# Mutating a nanobody against a ParD antitoxin

The target is a type II toxin-antitoxin system ParD family antitoxin from a Planctomycetales bacterium: MSITLTPEQEAIVKSRVNAGMYESAATMIDKALTILEETEDRRARERVFFEREVRPALDALDRGEGKPLDMDEIIAEANRRLDERGVGY

The starting binder is a nanobody, numbered sequentially rather than by an antibody scheme: QVQLVESGGGLVQAGGSLRLSCAASGSISGLYLMGWYRQAPGKQRELVAAIFGEDIIRYADSVKGRFTLSRDNAKNTVYLQMNSLKPEDTAVYYCNVISSGSYWGQGTQVTVSS

Backbone model:
């Protein structure tokens, strides 16, 4: 399968390669795909954490059963996990 | 410290629309939960809509399909577009951010007349 860039996409790639930011168009594309995959993985982890921890707590608050401190603790835990994994989840 | 500034409330007839905005001052790093709660006279404060992380949004069942929460990533600002308003939507609407602590706006009155 071959992939054709739009003229705008090609100009962006050529400009950055010509500026020395990347060794080649292929290297730039490899980096872009790595970042995209990391972003997709992070969003998936956020969704899992939200559905497991955050949504139940929001639902409980909506029913008058939760406590505000529970939400603070849940968000603090999410941020602790972010710190342990560096730039991503 | 985070300060929240709400705007966009007012009086509208049933079926009308309003757009609320909430701008957070200061820097908020990491993950946070930001959104809108409302409180009608004599009732407990209840969730309307909140956003977590990059794009995960939770709506109360009573507003789903009528209200839309969005965020301006560049300005730490959330918007609540309220369409098909009903008298039951009459309340003070509060912006909230939960991060290292919980911060609340002063509230903005929304009144929907029949």
């Amino acid at each position: 399968m071959s992939i054709t860039l739009t003229p705008e996409q090609e100009a962006i790639v050529k400009s950055r390669v010509n500026a020395g930011m990347y060794e080649s168009a292929a290297t730039m594309i490899d980096k872009a795909l790595t970042i995209l995959e990391e972003t997709e993985d992070r969003r998936a982890r956020e969704r899992v954490f939200f559905e497991r921890e955050v949504r139940p707590a929001l639902d409980a608050l909506d029913r008058g059963e939760g406590k505000p401190l529970d939400m603070d603790e849940i968000i603090a835990e999410a941020n602790r996990r972010l710190d342990e994994r560096g730039v991503g989840y | 410290q985070v300060q929240l500034v709400e705007s966009g409330g007012g009086l509208v007839q049933a079926g009308g629309s309003l757009r609320l905005s909430c701008a957070a001052s200061g820097s908020i790093s990491g993950l946070y939960l930001m959104g809108w709660y409302r409180q009608a006279p004599g009732k407990q404060r209840e969730l309307v809509a909140a956003i977590f992380g990059e794009d995960i949004i939770r709506y109360a069942d009573s507003v789903k399909g009528r209200f839309t929460l969005s965020r301006d990533n560049a300005k730490n600002t959330v918007y609540l577009q309220m369409n098909s308003l009903k008298p039951e939507d009459t309340a003070v609407y509060y912006c909230n951010v939960i991060s290292s602590g919980s911060y609340w706006g002063q509230g903005t009155q929304v009144t929907v007349s029949s």

The site is mostly helical. The target offers hydrophobic F49, F50, V54, L58, M71 and I75, alongside charged R43, E46, R47 and D59, with Y89 in a loop. Every structure here, and every verdict on whether a mutation strengthens, weakens or preserves binding, comes from computation rather than measurement.

## L33I

Binder L33, in CDR1, rests against target L58, M71 and I75. Can its isomer isoleucine do the same job?

Predicted binding is reduced, so the starting design remains the running best. The variant has no reliable pose; branching nearer the backbone may fit this patch poorly.

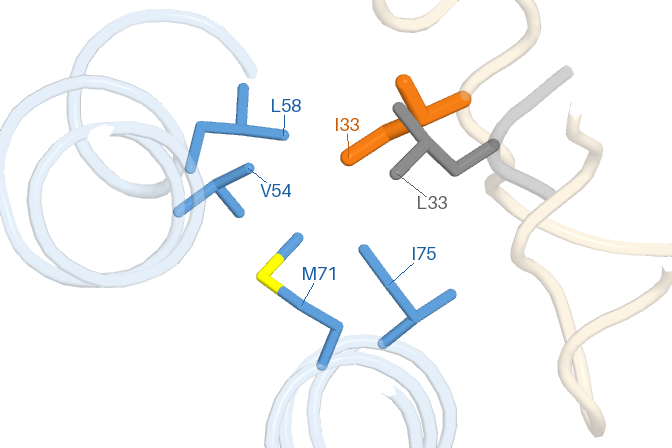
L33I near target V54, L58, M71 and I75, with the old side chain gray, the new one orange and target residues blue. Only one of the repeated predictions is pictured each time, with dashes for its possible hydrogen bonds; the text follows the consensus of the predictions, so the two can differ.

## S100N

Binder S100, in CDR3, makes no consistent contact with the target. Does asparagine there matter?

The mutation is predicted to be helpful and is carried forward. N100 only grazes target N79, while binder F52 gains contact with target E46. These small changes do not clearly explain the gain.

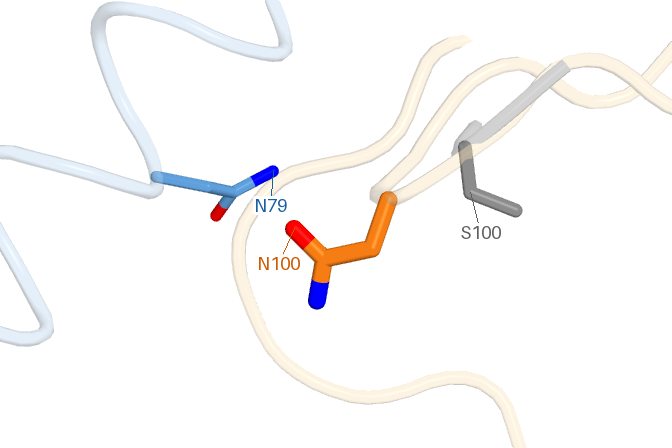
S100N beside target N79.

## D55Q and S99T

Binder D55, in CDR2, has no steady partner, and S99, in CDR3, brushes target I75, A76 and N79. What follows when they become glutamine and threonine?

The pair is predicted to be very damaging and is dropped. No dependable pose emerges, and neither mutation can be blamed separately.

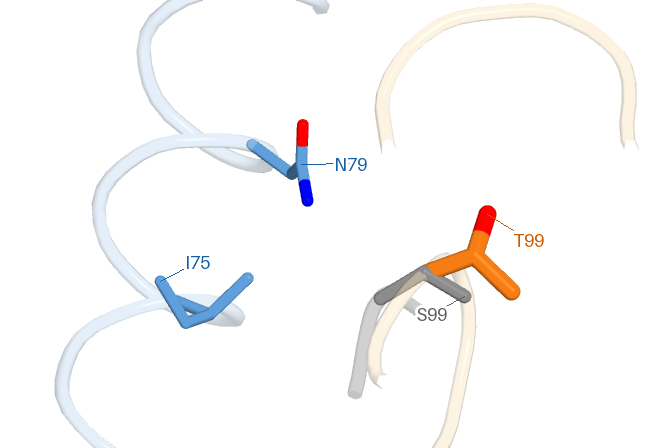
S99T near target I75 and N79, with the variant laid onto the earlier pose.

## Y59R

Binder Y59, in CDR2, also lacks a lasting target contact. Is it free to become arginine?

Predicted binding is sharply reduced, so tyrosine stays. The variant cannot be placed with confidence. Contacts offer no explanation, though the ring may support the nanobody's own structure.

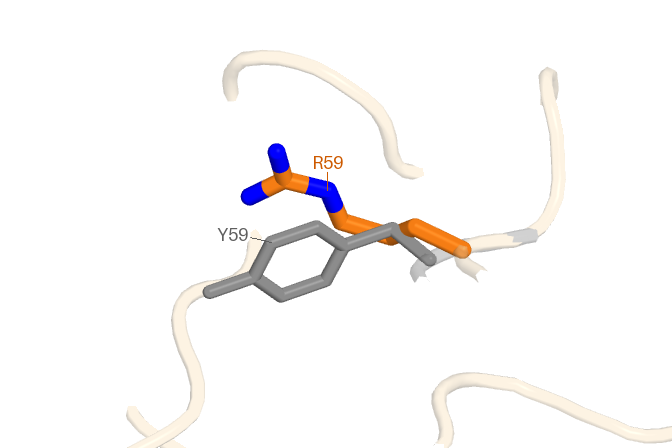
Y59R laid onto the earlier pose, with no target residue close enough to draw.

## G53P

Binder G53, in CDR2, lightly touches target E46. How does proline fare in its place?

It is predicted to be very harmful and is discarded. The complex becomes uncertain, perhaps because proline restricts the backbone and distorts the loop.

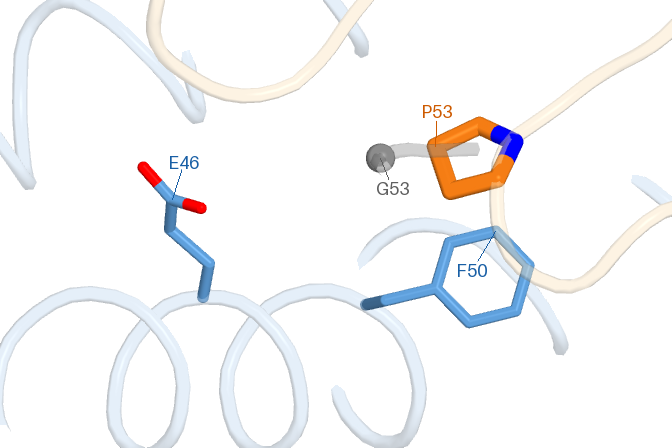
G53P near target E46 and F50.

## I56W

Binder I56, in CDR2, lies against target R47 and F50. What does the larger surface of tryptophan bring?

Predicted binding is greatly reduced, and the running best stands. No convincing pose is found; the indole may be too bulky for this space.

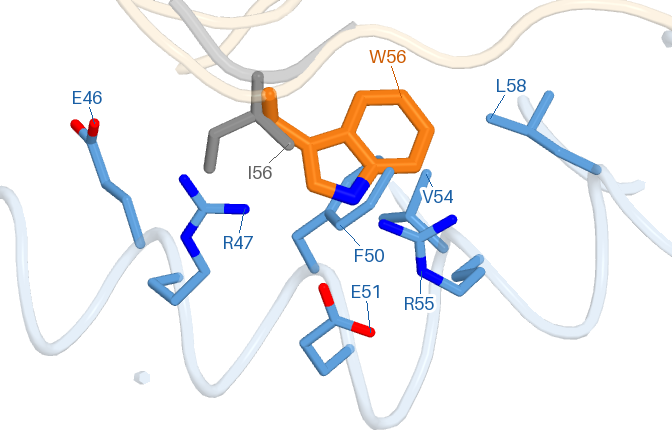
I56W laid onto the earlier pose, among target residues including E46, R47, F50 and V54.

## F52N and I98V

Binder F52, in CDR2, contacts target E46, F49, F50, V54 and I75, while I98, in CDR3, meets target M71, D72 and I75. Can the smaller asparagine and valine replace them?

Together they are predicted to be severely damaging, and neither is kept. The pose is unresolved. Removing an aromatic ring from a hydrophobic cluster is a plausible cause, but this variant does not isolate it.

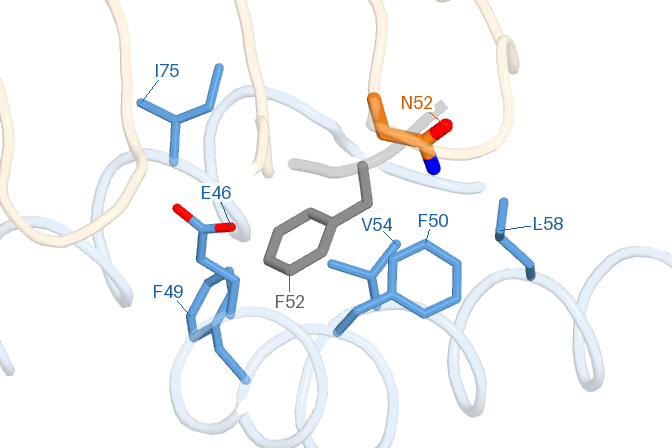
F52N among target E46, F49, F50, V54, L58 and I75.

## L31I

Binder L31, in CDR1, touches target E46 and Y89 and has a backbone hydrogen bond with N79. What happens with isoleucine here?

The swap is predicted to be advantageous and joins the running best. I31 keeps the hydrogen bond and Y89, trading E46 for target A78, L82 and G88. Elsewhere, binder F52 gains target Y89 and binder L33 loses target L58. The less polar surroundings probably suit an aliphatic side chain at position 31.

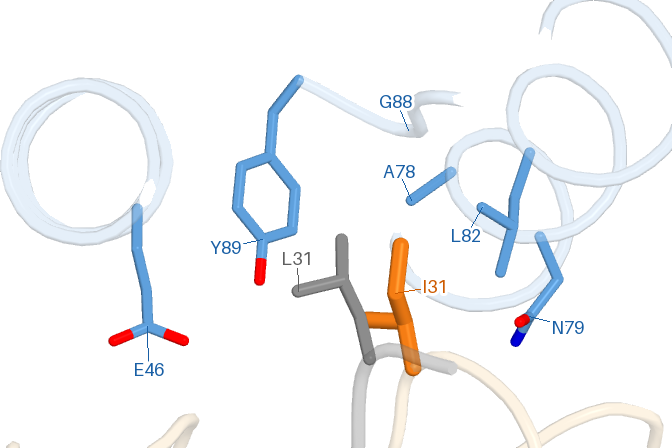
L31I with target E46, A78, N79, L82, G88 and Y89.

## R58Y and I98Y

Binder R58, in CDR2, contacts target L58 and forms salt bridges with D59 and D62, but sits near the target's positive R55. Binder I98 lies against target M71, D72 and I75. What if both become tyrosine?

Predicted binding is improved, and both mutations are carried forward. Y58 presses against target F50, L58 and D59, hydrogen bonding to D59 and to the backbone of L58 and D59. Y98 keeps isoleucine's partners. Exchanging charge repulsion for ring packing and hydrogen bonds may outweigh the lost salt bridges, although either tyrosine could account for the gain.

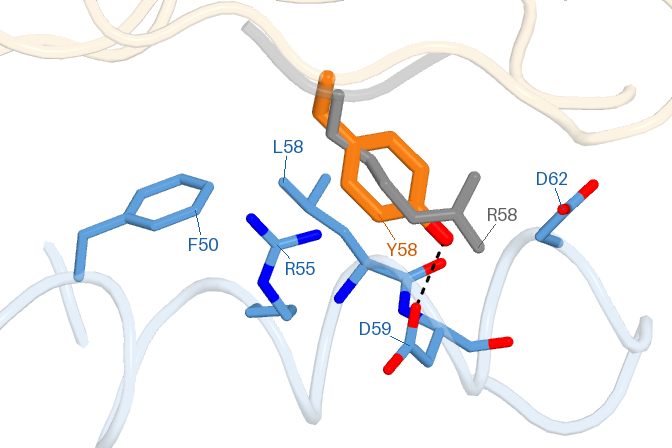
R58Y with target F50, R55, L58, D59 and D62.

## I56D

Binder I56 now touches target E46, R47 and F50. How does a negative charge fare among them?

Aspartate is predicted to be tolerated, though without a gain the running best keeps isoleucine. D56 contacts F50 and forms a salt bridge with R47. Binder D55, which by now pairs with target R43, switches to R47, and binder Y58 loses its hydrogen bond to target L58. Gains and losses appear to cancel.

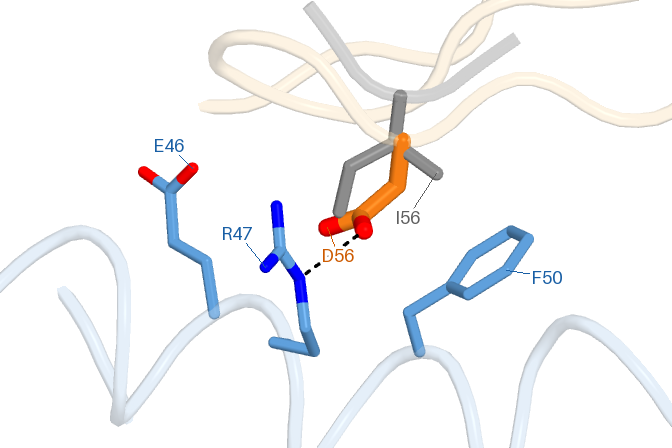
I56D beside target E46, R47 and F50.

## L33Y and Y58H

Binder L33 contacts target M71 and I75, and binder Y58 engages target F50, L58 and D59. What do tyrosine at 33 and histidine at 58 do together?

The combination is predicted to be very harmful and is set aside. Y33 adds contact with target L58, but H58 touches only that leucine, losing F50 and the hydrogen bonds. That loss may be responsible, as may crowding at position 33.

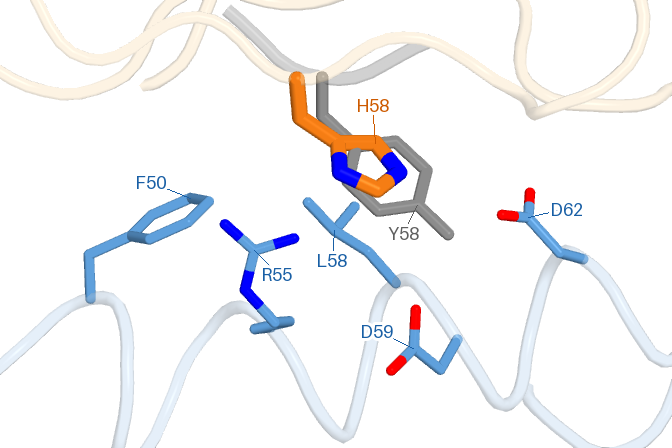
Y58H with target F50, R55, L58, D59 and D62.

## D55T

In the running best, binder D55 forms a salt bridge with target R43. Can neutral threonine take its place?

Predicted binding falls steeply, so aspartate remains. The variant settles into no clear pose. Threonine cannot form a salt bridge, which suggests that the charge matters beside the target's arginines.

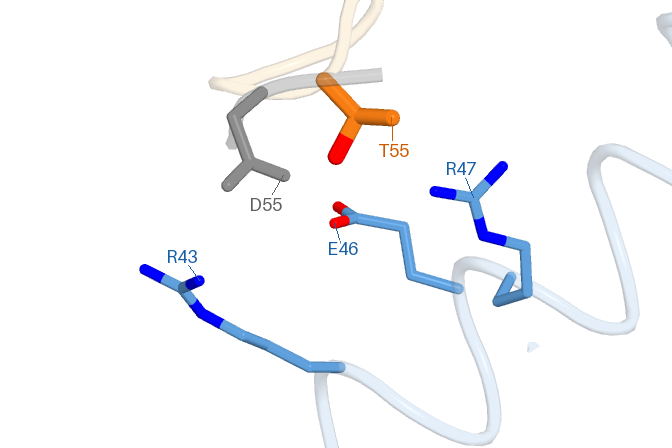
D55T laid onto the earlier pose, near target R43, E46 and R47.

## Y98E and S99K

Binder Y98 rests on target M71, D72 and I75, while S99 skims target I75, A76 and N79. What comes of placing glutamate and lysine here?

Predicted binding is essentially unchanged, and the pair is not adopted. E98 keeps M71 but sits near the like charge of D72. K99 contacts N79, and binder G101 gains a backbone hydrogen bond with D72, possibly offsetting the lost ring.

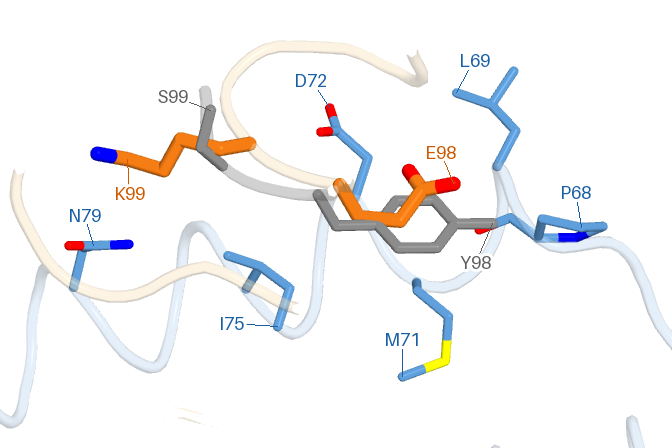
Y98E and S99K near target residues including M71, D72, I75 and N79.

## G53E

Binder G53 still only just reaches target E46. What happens when it too becomes glutamate?

The mutation is predicted to be harmless but brings no gain, so glycine stays. E53 lies against the like-charged E46 and hydrogen bonds to target Y89, while binder E54 loses its packing with target R43 and its backbone hydrogen bond with E46. The new bond may balance these costs. There seems to be room for a side chain, which points to backbone restriction as proline's problem.

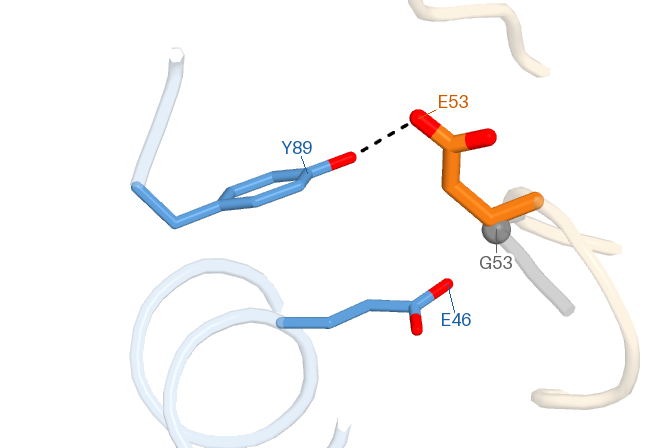
G53E beside target E46 and Y89.

## N100G

Binder N100 makes only glancing contact with target N79. Does removing its side chain change anything?

Glycine is predicted to be tolerated, leaving the running best as it is. The glancing contact disappears, as does that between binder F52 and target E46. Neither therefore seems to explain asparagine's earlier advantage over serine.

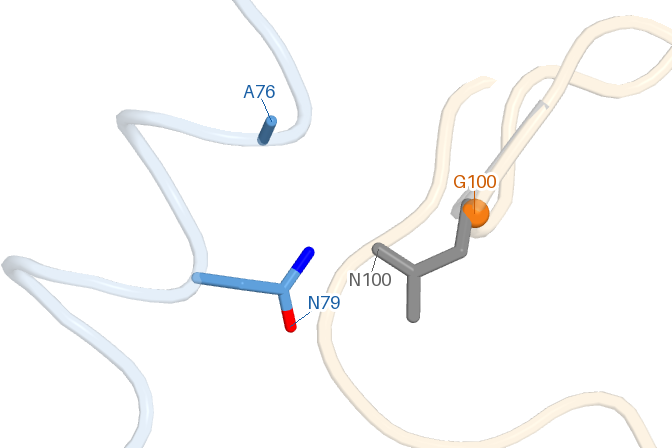
N100G near target A76 and N79.

## F52P

Binder F52 spans target E46, F49, F50, V54, I75 and Y89. Can proline, also nonpolar, stand in?

It is predicted to be highly damaging and is rejected. P52 retains only F50, and binder I31, L33 and E54 lose packing with target L82, I75 and R43, respectively. The ring probably anchors the interface, though proline may also bend the loop.

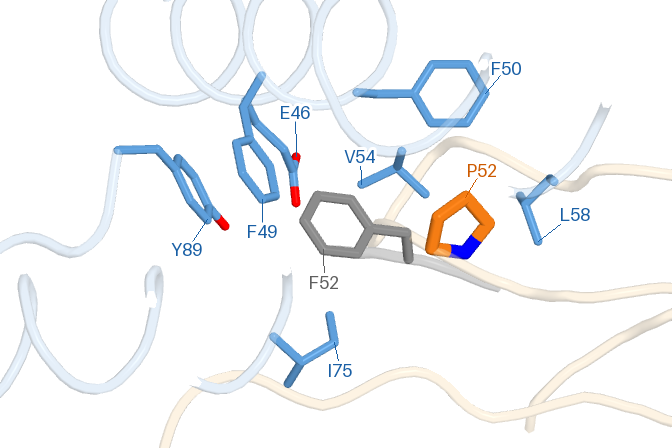
F52P among target E46, F49, F50, V54, L58, I75 and Y89.

## The design with L31I, R58Y, I98Y and S100N

The overall best design is: QVQLVESGGGLVQAGGSLRLSCAASGSISGIYLMGWYRQAPGKQRELVAAIFGEDIIYYADSVKGRFTLSRDNAKNTVYLQMNSLKPEDTAVYYCNVYSNGSYWGQGTQVTVSS

Its predicted binding is greatly improved over the start, and its interface is modelled with moderate confidence.

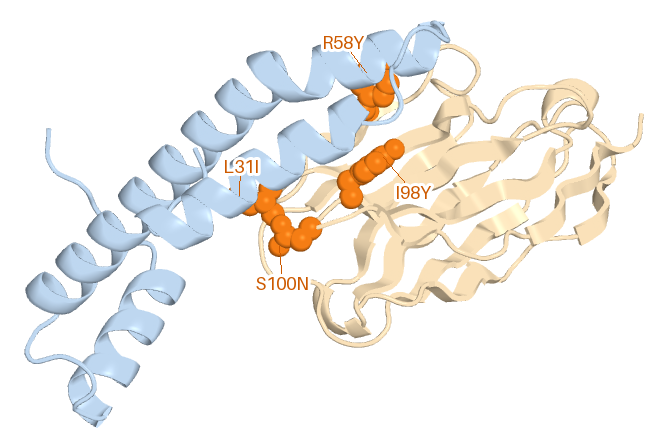
The final complex, with the target pale blue, the binder pale orange and the mutated side chains as orange spheres.

## What this target wants

The predictions favor a hydrophobic core. Binder F52 lies against target F49, F50, V54 and I75, binder L33 against M71 and I75, and binder I31 against A78, L82 and Y89. Framework L47 adds contact with target L58 and L61. Tyrosines at binder positions 58 and 98 are favored as a pair, with Y58 supplying both packing and hydrogen bonds.

Around this core, they favor acidic binder residues at 54 and 55, facing target R43. Binder position 56 accepts isoleucine or aspartate, 53 glycine or glutamate, and 100 asparagine or glycine, while 98 and 99 tolerate a glutamate and lysine pair.

The predictions argue against proline at binder position 52 or 53, tryptophan at 56, isoleucine at 33 and removing the charge at 55. They also disfavor arginine at binder position 59, even though the tyrosine there has no steady contact with the target.